Target, an Ecp2 effector protein domain-containing protein from Sordariaceae: MPSPSAILRLASFAILPLAVLGRTVRPYMLPRDANTTSDGLIHPKQLTFSVNCSISDHYGHGNGVLEGFHYLMSRGGMPGNKPGSCGRISCSHDTGIHWCNEDKTKRKELESYQVIARAVMEIFQQKPCWQNFDDDDFMGAGIKGKALVDGEDWSVWVSHEDCSAASV

Starting minibinder, 75 residues: MEGLSPEEKIEIFNKALDEAKEAGALEELKKAFHEVFMPTALEDLREVKKNNPDKDYYDDIKHQLSIIYLKFEEL

In silico complex, binder last:
């Protein structure tokens, strides 16, 4: 049975103007460090990332990130790469998303495509990795960065890439 | 309600997500987000730009709202 209270709370939230909140903007990490979520599954501990926003001179675009994120969130299976190899997951809106197996000796399979999406989100959340491009396009922003996953020897990077040209 | 911080709005949003997930109402919540929340948030951004000469503040608010938008795709 759908909960009317959840719908009412979203409607109330959407009615409140966001613009009147900010004397000081304090970004918060979402409370995702708990080991149990509302879906009842036991989640592994939160992944931690080291993000470098200075990986390229050229930004990808937020709309390309959005399309890549949709793909990553919807795809089943366990992505794999040979030792030291990268694979391109998505290229759209001149924005490439790649994941790399940083272990030079062993093939790596990730538990899901969704862990790659978490790394993309982590890059997106870093303000130096993000730049406003268009006040009239909510996702009209520049995105670039590389997230190295601490302790697991794999990474994800996002940057400008000419999607009409041969992959480099 | 009035004077909610960005973190208070994020907490309310995450609680609404959890309740909708438990009730099997995620499609209704997604619809309300796109039809109600996003147009309101865009209007709020226009007011921030109009009332605040600080471009860095506007960009920070836009960035935070776009993070929320992208997080909806995790559902």
């Amino acid at each position: 049975m759908p909960s009317p209270s959840a719908i009412l709370r979203l409607a109330s939230f959407a009615i409140l103007p966001l613009a009147v909140l900010g004397r000081t903007v304090r970004p918060y990490m979402l409370p995702r460090d708990a080991n149990t979520t509302s879906d009842g599954l036991i989640h592994p501990k939160q992944l931690t990332f080291s993000v470098n926003c200075s990986i390229s001179d050229h930004y990808g675009h937020g709309n390309g990130v959005l399309e890549g994120f949709h793909y990553l969130m919807s795809r089943g299976g366990m992505p794999g790469n040979k030792p030291g190899s990268c694979g391109r997951i998505s290229c759209s809106h001149d924005t490439g998303i790649h994941w790399c197996n940083e272990d030079k000796t062993k093939r790596k399979e990730l538990e899901s495509y969704q862990v790659i999406a978490r790394a993309v989100m982590e890059i997106f959340q870093q303000k130096p990795c993000w730049q406003n491009f268009d006040d009239d396009d909510f996702m009209g922003a520049g995105i670039k960065g590389k997230a190295l996953v601490d302790g697991e020897d794999w990474s994800v990077w996002v940057s400008h890439e000419d999607c009409s040209a041969a992959s480099v | 309600m009035e004077g909610l911080s960005p973190e208070e709005k994020i907490e309310i949003f995450n609680k609404a997500l959890d309740e909708a997930k438990e009730a099997g109402a995620l499609e209704e919540l997604k619809k309300a987000f796109h039809e109600v929340f996003m147009p309101t948030a865009l209007e709020d951004l226009r007011e921030v730009k109009k009332n605040n000469p600080d471009k860095d503040y506007y960009d920070d608010i836009k960035h935070q709202l776009s993070i929320i938008y992208l997080k909806f795709e995790e559902l």

The binder's third helix lay across a hydrophobic patch formed by target Leu66, Phe69, Met73, Met121, Phe124, Trp130 and Phe138. Its second helix also reached target Phe138, and target Lys127, Asn132 and Asp135 formed a polar rim. All structures and outcomes here were computed, and none was measured in an assay.

Each candidate made substitutions in the template, the best binder up to that point.

## Candidate 1

With p.Phe33Ile and p.Glu74Met, predicted binding was unchanged. Ile33 picked up target Leu18, while Met74 kept the glutamate's contacts with target Phe69 and Met73 and added Arg118. The extra packing brought no net gain, and neither substitution was kept.

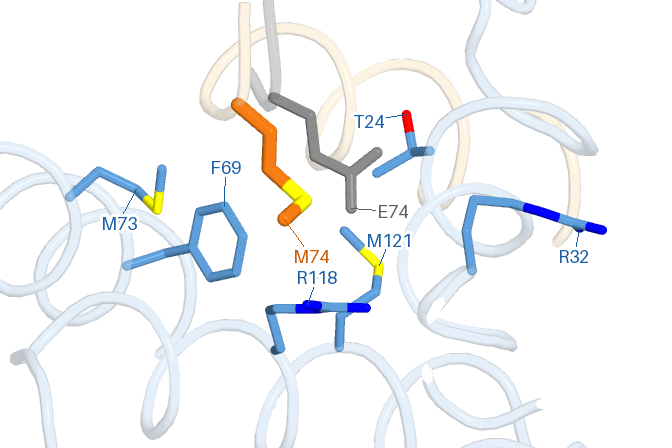
Binder p.Glu74Met near target Phe69, Met73 and Arg118, with the old side chain gray, the new one orange and target residues blue. The close-ups each come from a single predicted structure, whose polar contacts are dashed; the discussion ignores those that don't recur across predictions.

## Candidate 2

The pair p.Ala20Asp and p.Tyr58Trp ranked far worse and was discarded. Tyr58 had rested against target Asp135, whereas Ala20 had no stable target contact. The complex could not be modelled reliably, so a bulkier ring at the rim and a helix-weakening aspartate both remained possible causes.

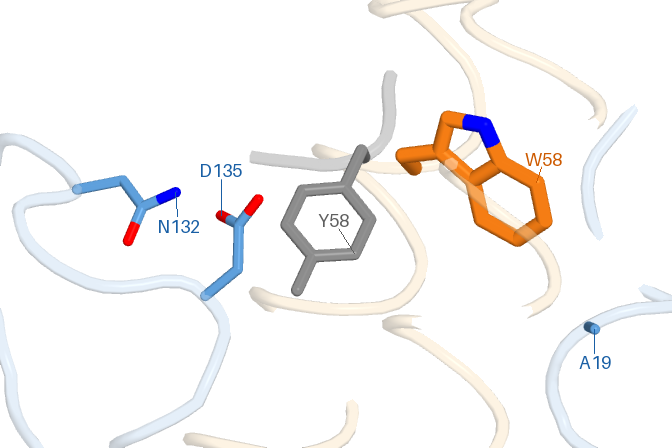
Binder p.Tyr58Trp, overlaid on the earlier pose, near target Asn132 and Asp135.

## Candidate 3

Together, p.Asp44Glu, p.Tyr58Trp, p.Asp59Gln and p.Glu74Asp were predicted to impair binding severely, and were dropped. No dependable pose emerged. Asp59 had hydrogen-bonded to target Asn132, and Glu74 had lain against target Phe69 and Met73. Trp58 again accompanied a steep fall, but was never tested alone.

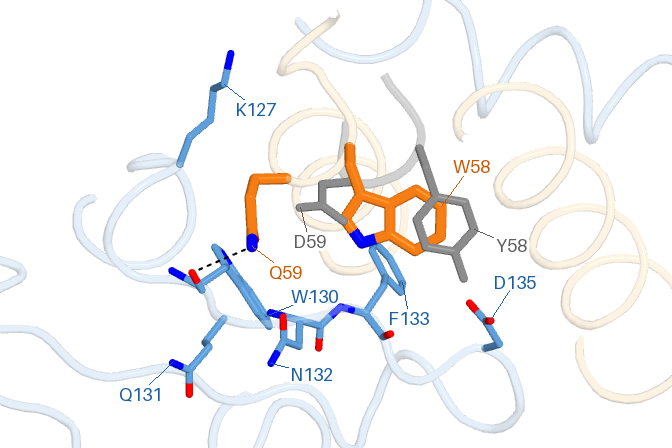
Binder p.Asp59Gln and p.Tyr58Trp near target Trp130, Asn132 and Asp135.

## Candidate 4

Introducing p.Asn14Asp and p.Ser66Gln was predicted to improve binding, and this became the template. Ser66 had touched target Phe124 and Phe138. The longer Gln66 also reached target Trp130 and Met139, hydrogen-bonding to Trp130 and the Phe138 backbone. As the pose shifted, binder Lys49 and Lys55 gained salt bridges to target Asp136 and Asp135, respectively. Position 14 made no lasting contact, so glutamine, able both to fill space and to satisfy polar groups, was the likelier contributor.

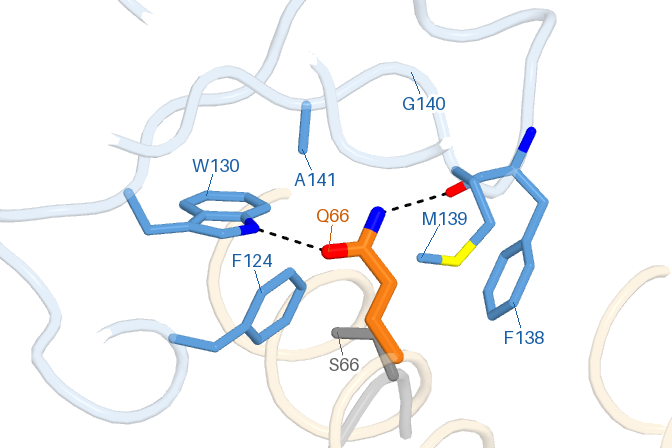
Binder p.Ser66Gln among target Phe124, Trp130, Phe138 and Met139.

## Candidate 5

Predicted binding stayed level after p.Lys49Arg and p.Asp59Ser, which were not retained. Arg49 kept the salt bridge to target Asp136 but lost the one to Asp135. Ser59 gave up the hydrogen bond to target Asn132, yet also removed a negative charge near Asp135. These effects may have offset one another.

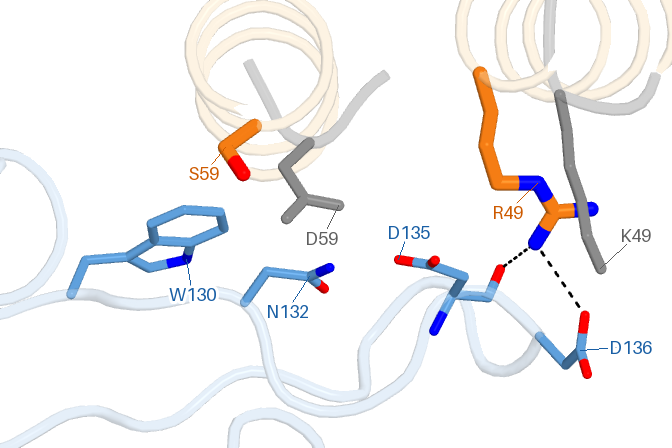
Binder p.Lys49Arg and p.Asp59Ser near target Asn132, Asp135 and Asp136.

## Candidate 6

Combining p.Lys62Phe with p.Leu70Tyr was predicted to destabilize the complex greatly, so the template stood. Lys62 had hydrogen-bonded to target Asn132 and the backbone of Asp134, Asp137 and Gly140, which phenylalanine's side chain cannot do. Leu70 had nestled against target Leu66, Met121 and Phe124, where tyrosine might be too large. Without a credible pose, neither explanation could be checked.

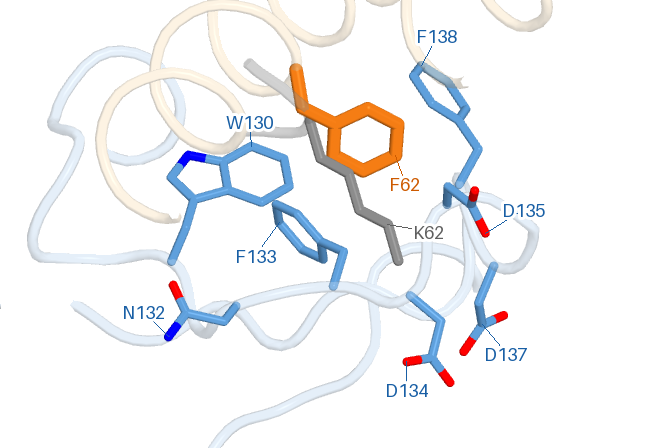
Binder p.Lys62Phe near target Asn132, Asp134, Asp137 and Phe138.

## Candidate 7

The candidate carrying p.Asp18Glu and p.Phe72Glu was predicted to bind far worse and was set aside. Neither original residue consistently touched the target, and the new pose was uncertain, so contacts did not explain the result. Replacing an aromatic ring with a charge may have disturbed the binder's own packing.

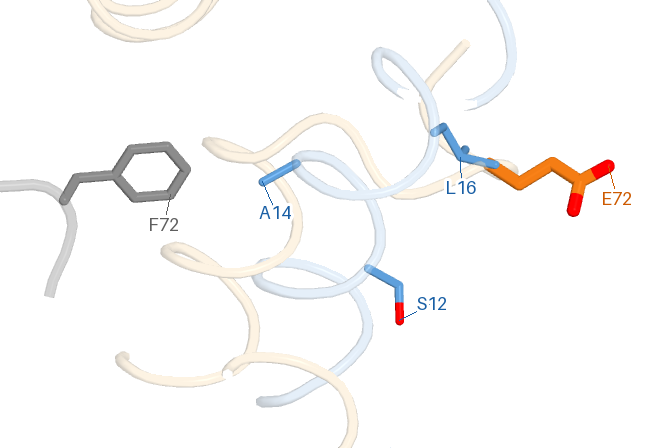
Binder p.Phe72Glu, overlaid on the earlier pose, near target Ser12, Ala14 and Leu16.

## Candidate 8

With p.Ala25Lys, p.Leu29Phe, p.Glu73Ile and p.Glu74Met, predicted binding improved, and all four entered the template. Met74 spread beyond target Phe69 and Met73 to Ala117, Arg118 and Met121. Ile73 touched only target His70, losing the glutamate's hydrogen bond there and its packing against Leu66 and Phe69. Lys25 stayed off the interface, and Phe29 lost leucine's contact with target Leu18.

Removing two charges from a largely hydrophobic surface plausibly helped. However, Met74 had brought no net gain in candidate 1, so it could not take sole credit.

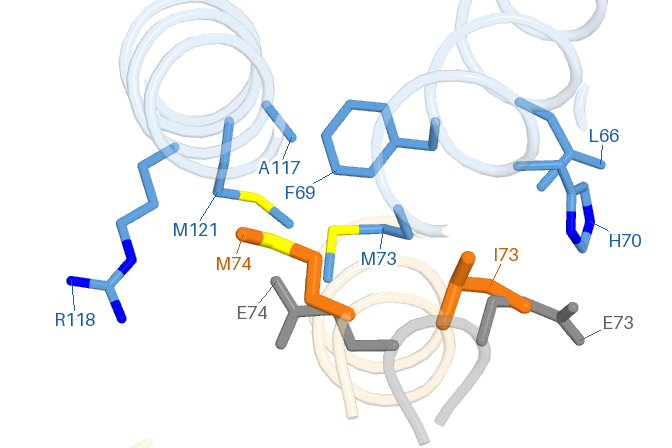
Binder p.Glu74Met and p.Glu73Ile near target Phe69, His70, Met73 and Met121.

## Candidate 9

The set p.Phe37Trp, p.Asp59Asn, p.Lys62Arg and p.His63Asn ranked much worse and was not adopted. Asn63 retained only target Trp130, losing histidine's packing against Phe124, Gln125 and Lys127 and its bond to the Phe124 backbone. Arg62 gained a salt bridge to target Asp135, but neither it nor Asn59 hydrogen-bonded to Asn132. Trp37 lost target Leu16, and binder Gln66 came away from target Trp130. The network around that tryptophan seemed to have loosened as a whole.

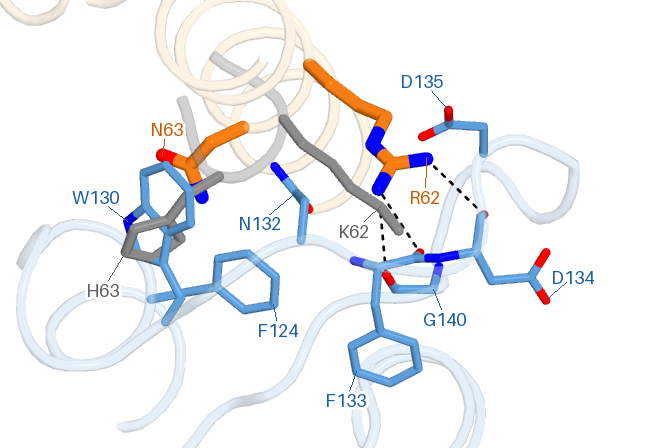
Binder p.Lys62Arg and p.His63Asn near target Phe124, Trp130, Asn132 and Asp135.

## Candidate 10

Making p.Glu19Ala and p.Val36Glu left the ranking about the same, and the template was retained. Glu19 had only grazed target Arg26, and neither new side chain held a target contact, consistent with the flat result.

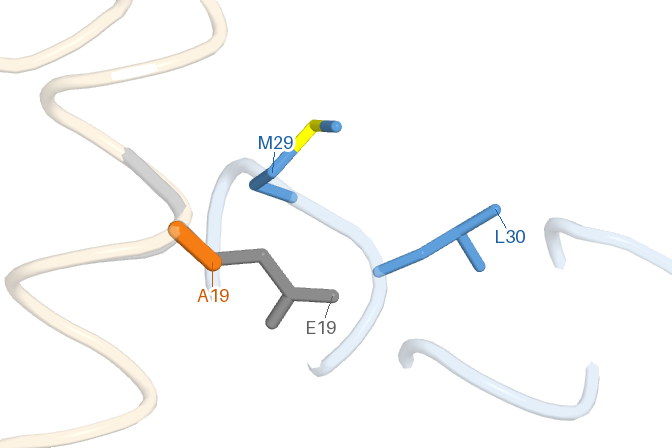
Binder p.Glu19Ala near target Met29 and Leu30, with the old binder overlaid on the new pose.

## Candidate 11

After p.Glu2Ala and p.Lys62Leu, predicted binding was essentially unchanged, and neither was carried forward. Position 2 lay off the interface. Leu62 lost all of lysine's hydrogen bonds but still leaned on target Asn132 and Phe138 and added Trp130. Hydrophobic packing may have compensated, suggesting that those bonds were not indispensable.

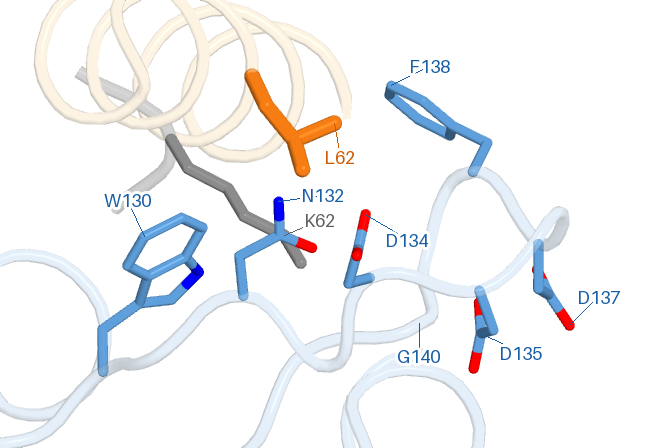
Binder p.Lys62Leu near target Trp130, Asn132 and Phe138.

## Candidate 12

Pairing p.Lys62His with p.Met74Val reduced predicted binding, and both were dropped. His62 traded lysine's network for packing and a backbone hydrogen bond at target Phe138 alone. Val74 kept target Phe69 and Met73 but no longer reached Ala117, Arg118 or Met121. Lost reach at either position could account for the decline.

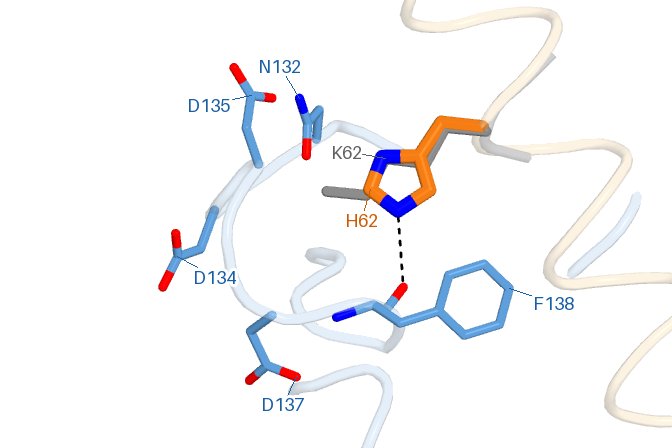
Binder p.Lys62His near target Asn132, Asp137 and Phe138, with the old binder overlaid on the new pose.

## Candidate 13

The substitutions p.Leu17Ala and p.Val36Glu were predicted to stabilize the complex, giving a new template. Unlike valine, Glu36 hydrogen-bonded to target Ser5, while position 17 had no persistent contact before or after. The same glutamate had found no partner in candidate 10, so the smaller Ala17 may have allowed the helices to settle differently.

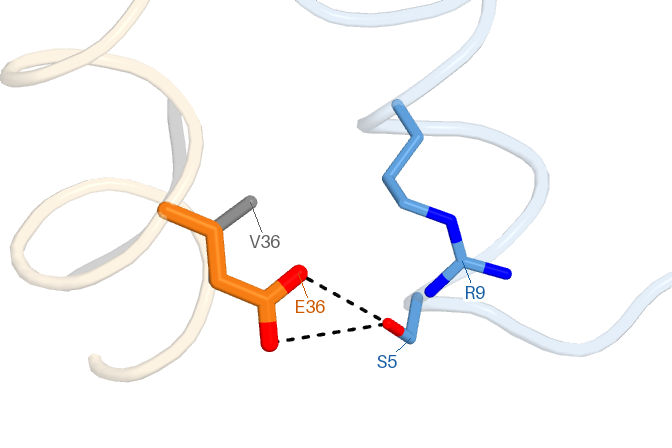
Binder p.Val36Glu near target Ser5 and Arg9, with the old binder overlaid on the new pose.

## Candidate 14

A candidate with p.Met1Leu, p.Lys9Ile, p.Asp44Thr and p.Met74Glu was predicted to bind worse and went no further. Glu74 gained a hydrogen bond to target His70 but lost methionine's contacts with Arg118 and Met121. Of the other original residues, only Lys9 had brushed the target, and isoleucine did not. Returning a charge to the hydrophobic patch was a plausible cause.

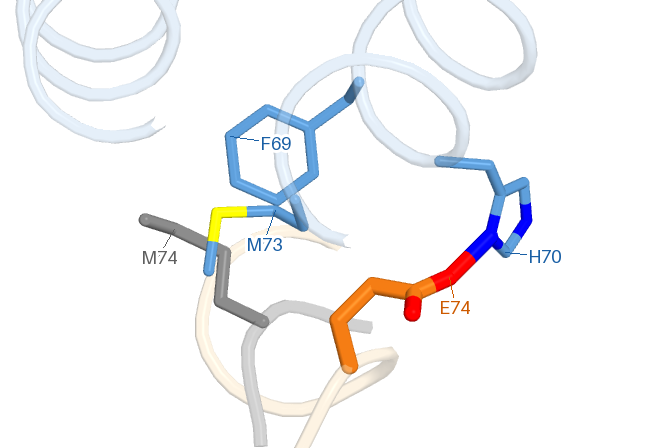
Binder p.Met74Glu near target Phe69, His70 and Met73, with the old binder overlaid on the new pose.

## Candidate 15

The pair p.Phe13Leu and p.Lys15Arg was predicted to impair binding and was left out. The pose moved, but neither first-helix position made a stable target contact before or after, so contacts offered no explanation.

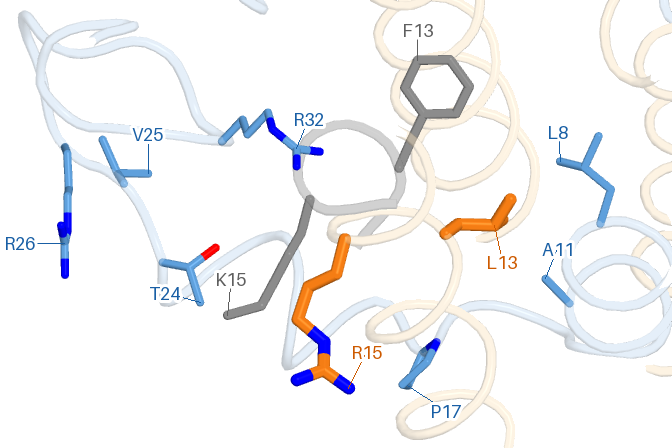
Binder p.Lys15Arg and p.Phe13Leu with target Leu8, Ala11, Pro17 and Arg26.

## The resulting design

Candidate 13 was the best overall and ranked far better than the start, with a confidently modelled interface. It carried p.Asn14Asp, p.Leu17Ala, p.Ala25Lys, p.Leu29Phe, p.Val36Glu, p.Ser66Gln, p.Glu73Ile and p.Glu74Met.

Final sequence: MEGLSPEEKIEIFDKAADEAKEAGKLEEFKKAFHEEFMPTALEDLREVKKNNPDKDYYDDIKHQLQIIYLKFIML

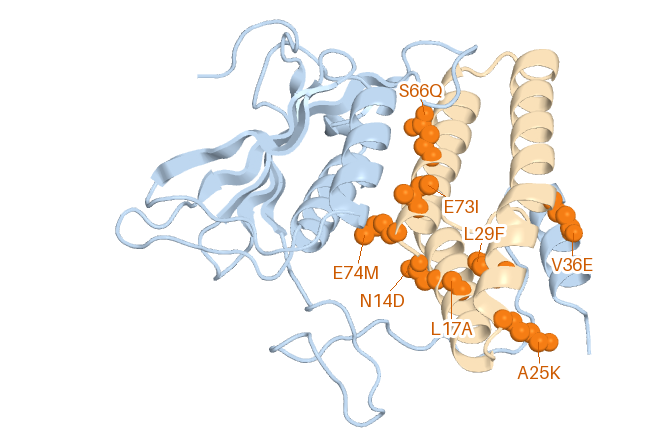
The final complex, with the target pale blue, the binder pale orange and side chains that differ from the start as orange spheres.

The predictions favored a third helix that covered the target's hydrophobic patch, with binder Leu70 in the middle and nonpolar Ile73 and Met74 at the end. Position 74 appeared to suit a long, uncharged side chain reaching target Met121. Binder Met38, Leu42, Leu45, Leu65 and Tyr69 surrounded target Phe138.

Near target Trp130, the favored side chains both packed and hydrogen-bonded: binder Gln66, His63 and Lys62, although leucine was tolerated at 62. At the rim, binder Lys49 and Lys55 paired with target Asp135, and binder Asp60 with target Lys127.

Since substitutions always came in groups, the cautions were tentative. The predictions disfavored candidates with tryptophan at binder position 58, phenylalanine, histidine or arginine at 62, asparagine at 63, tyrosine at 70, or an acidic or short residue at 74. They also argued against casually replacing binder Phe13 or Phe72, which may have supported the fold without steadily touching the target.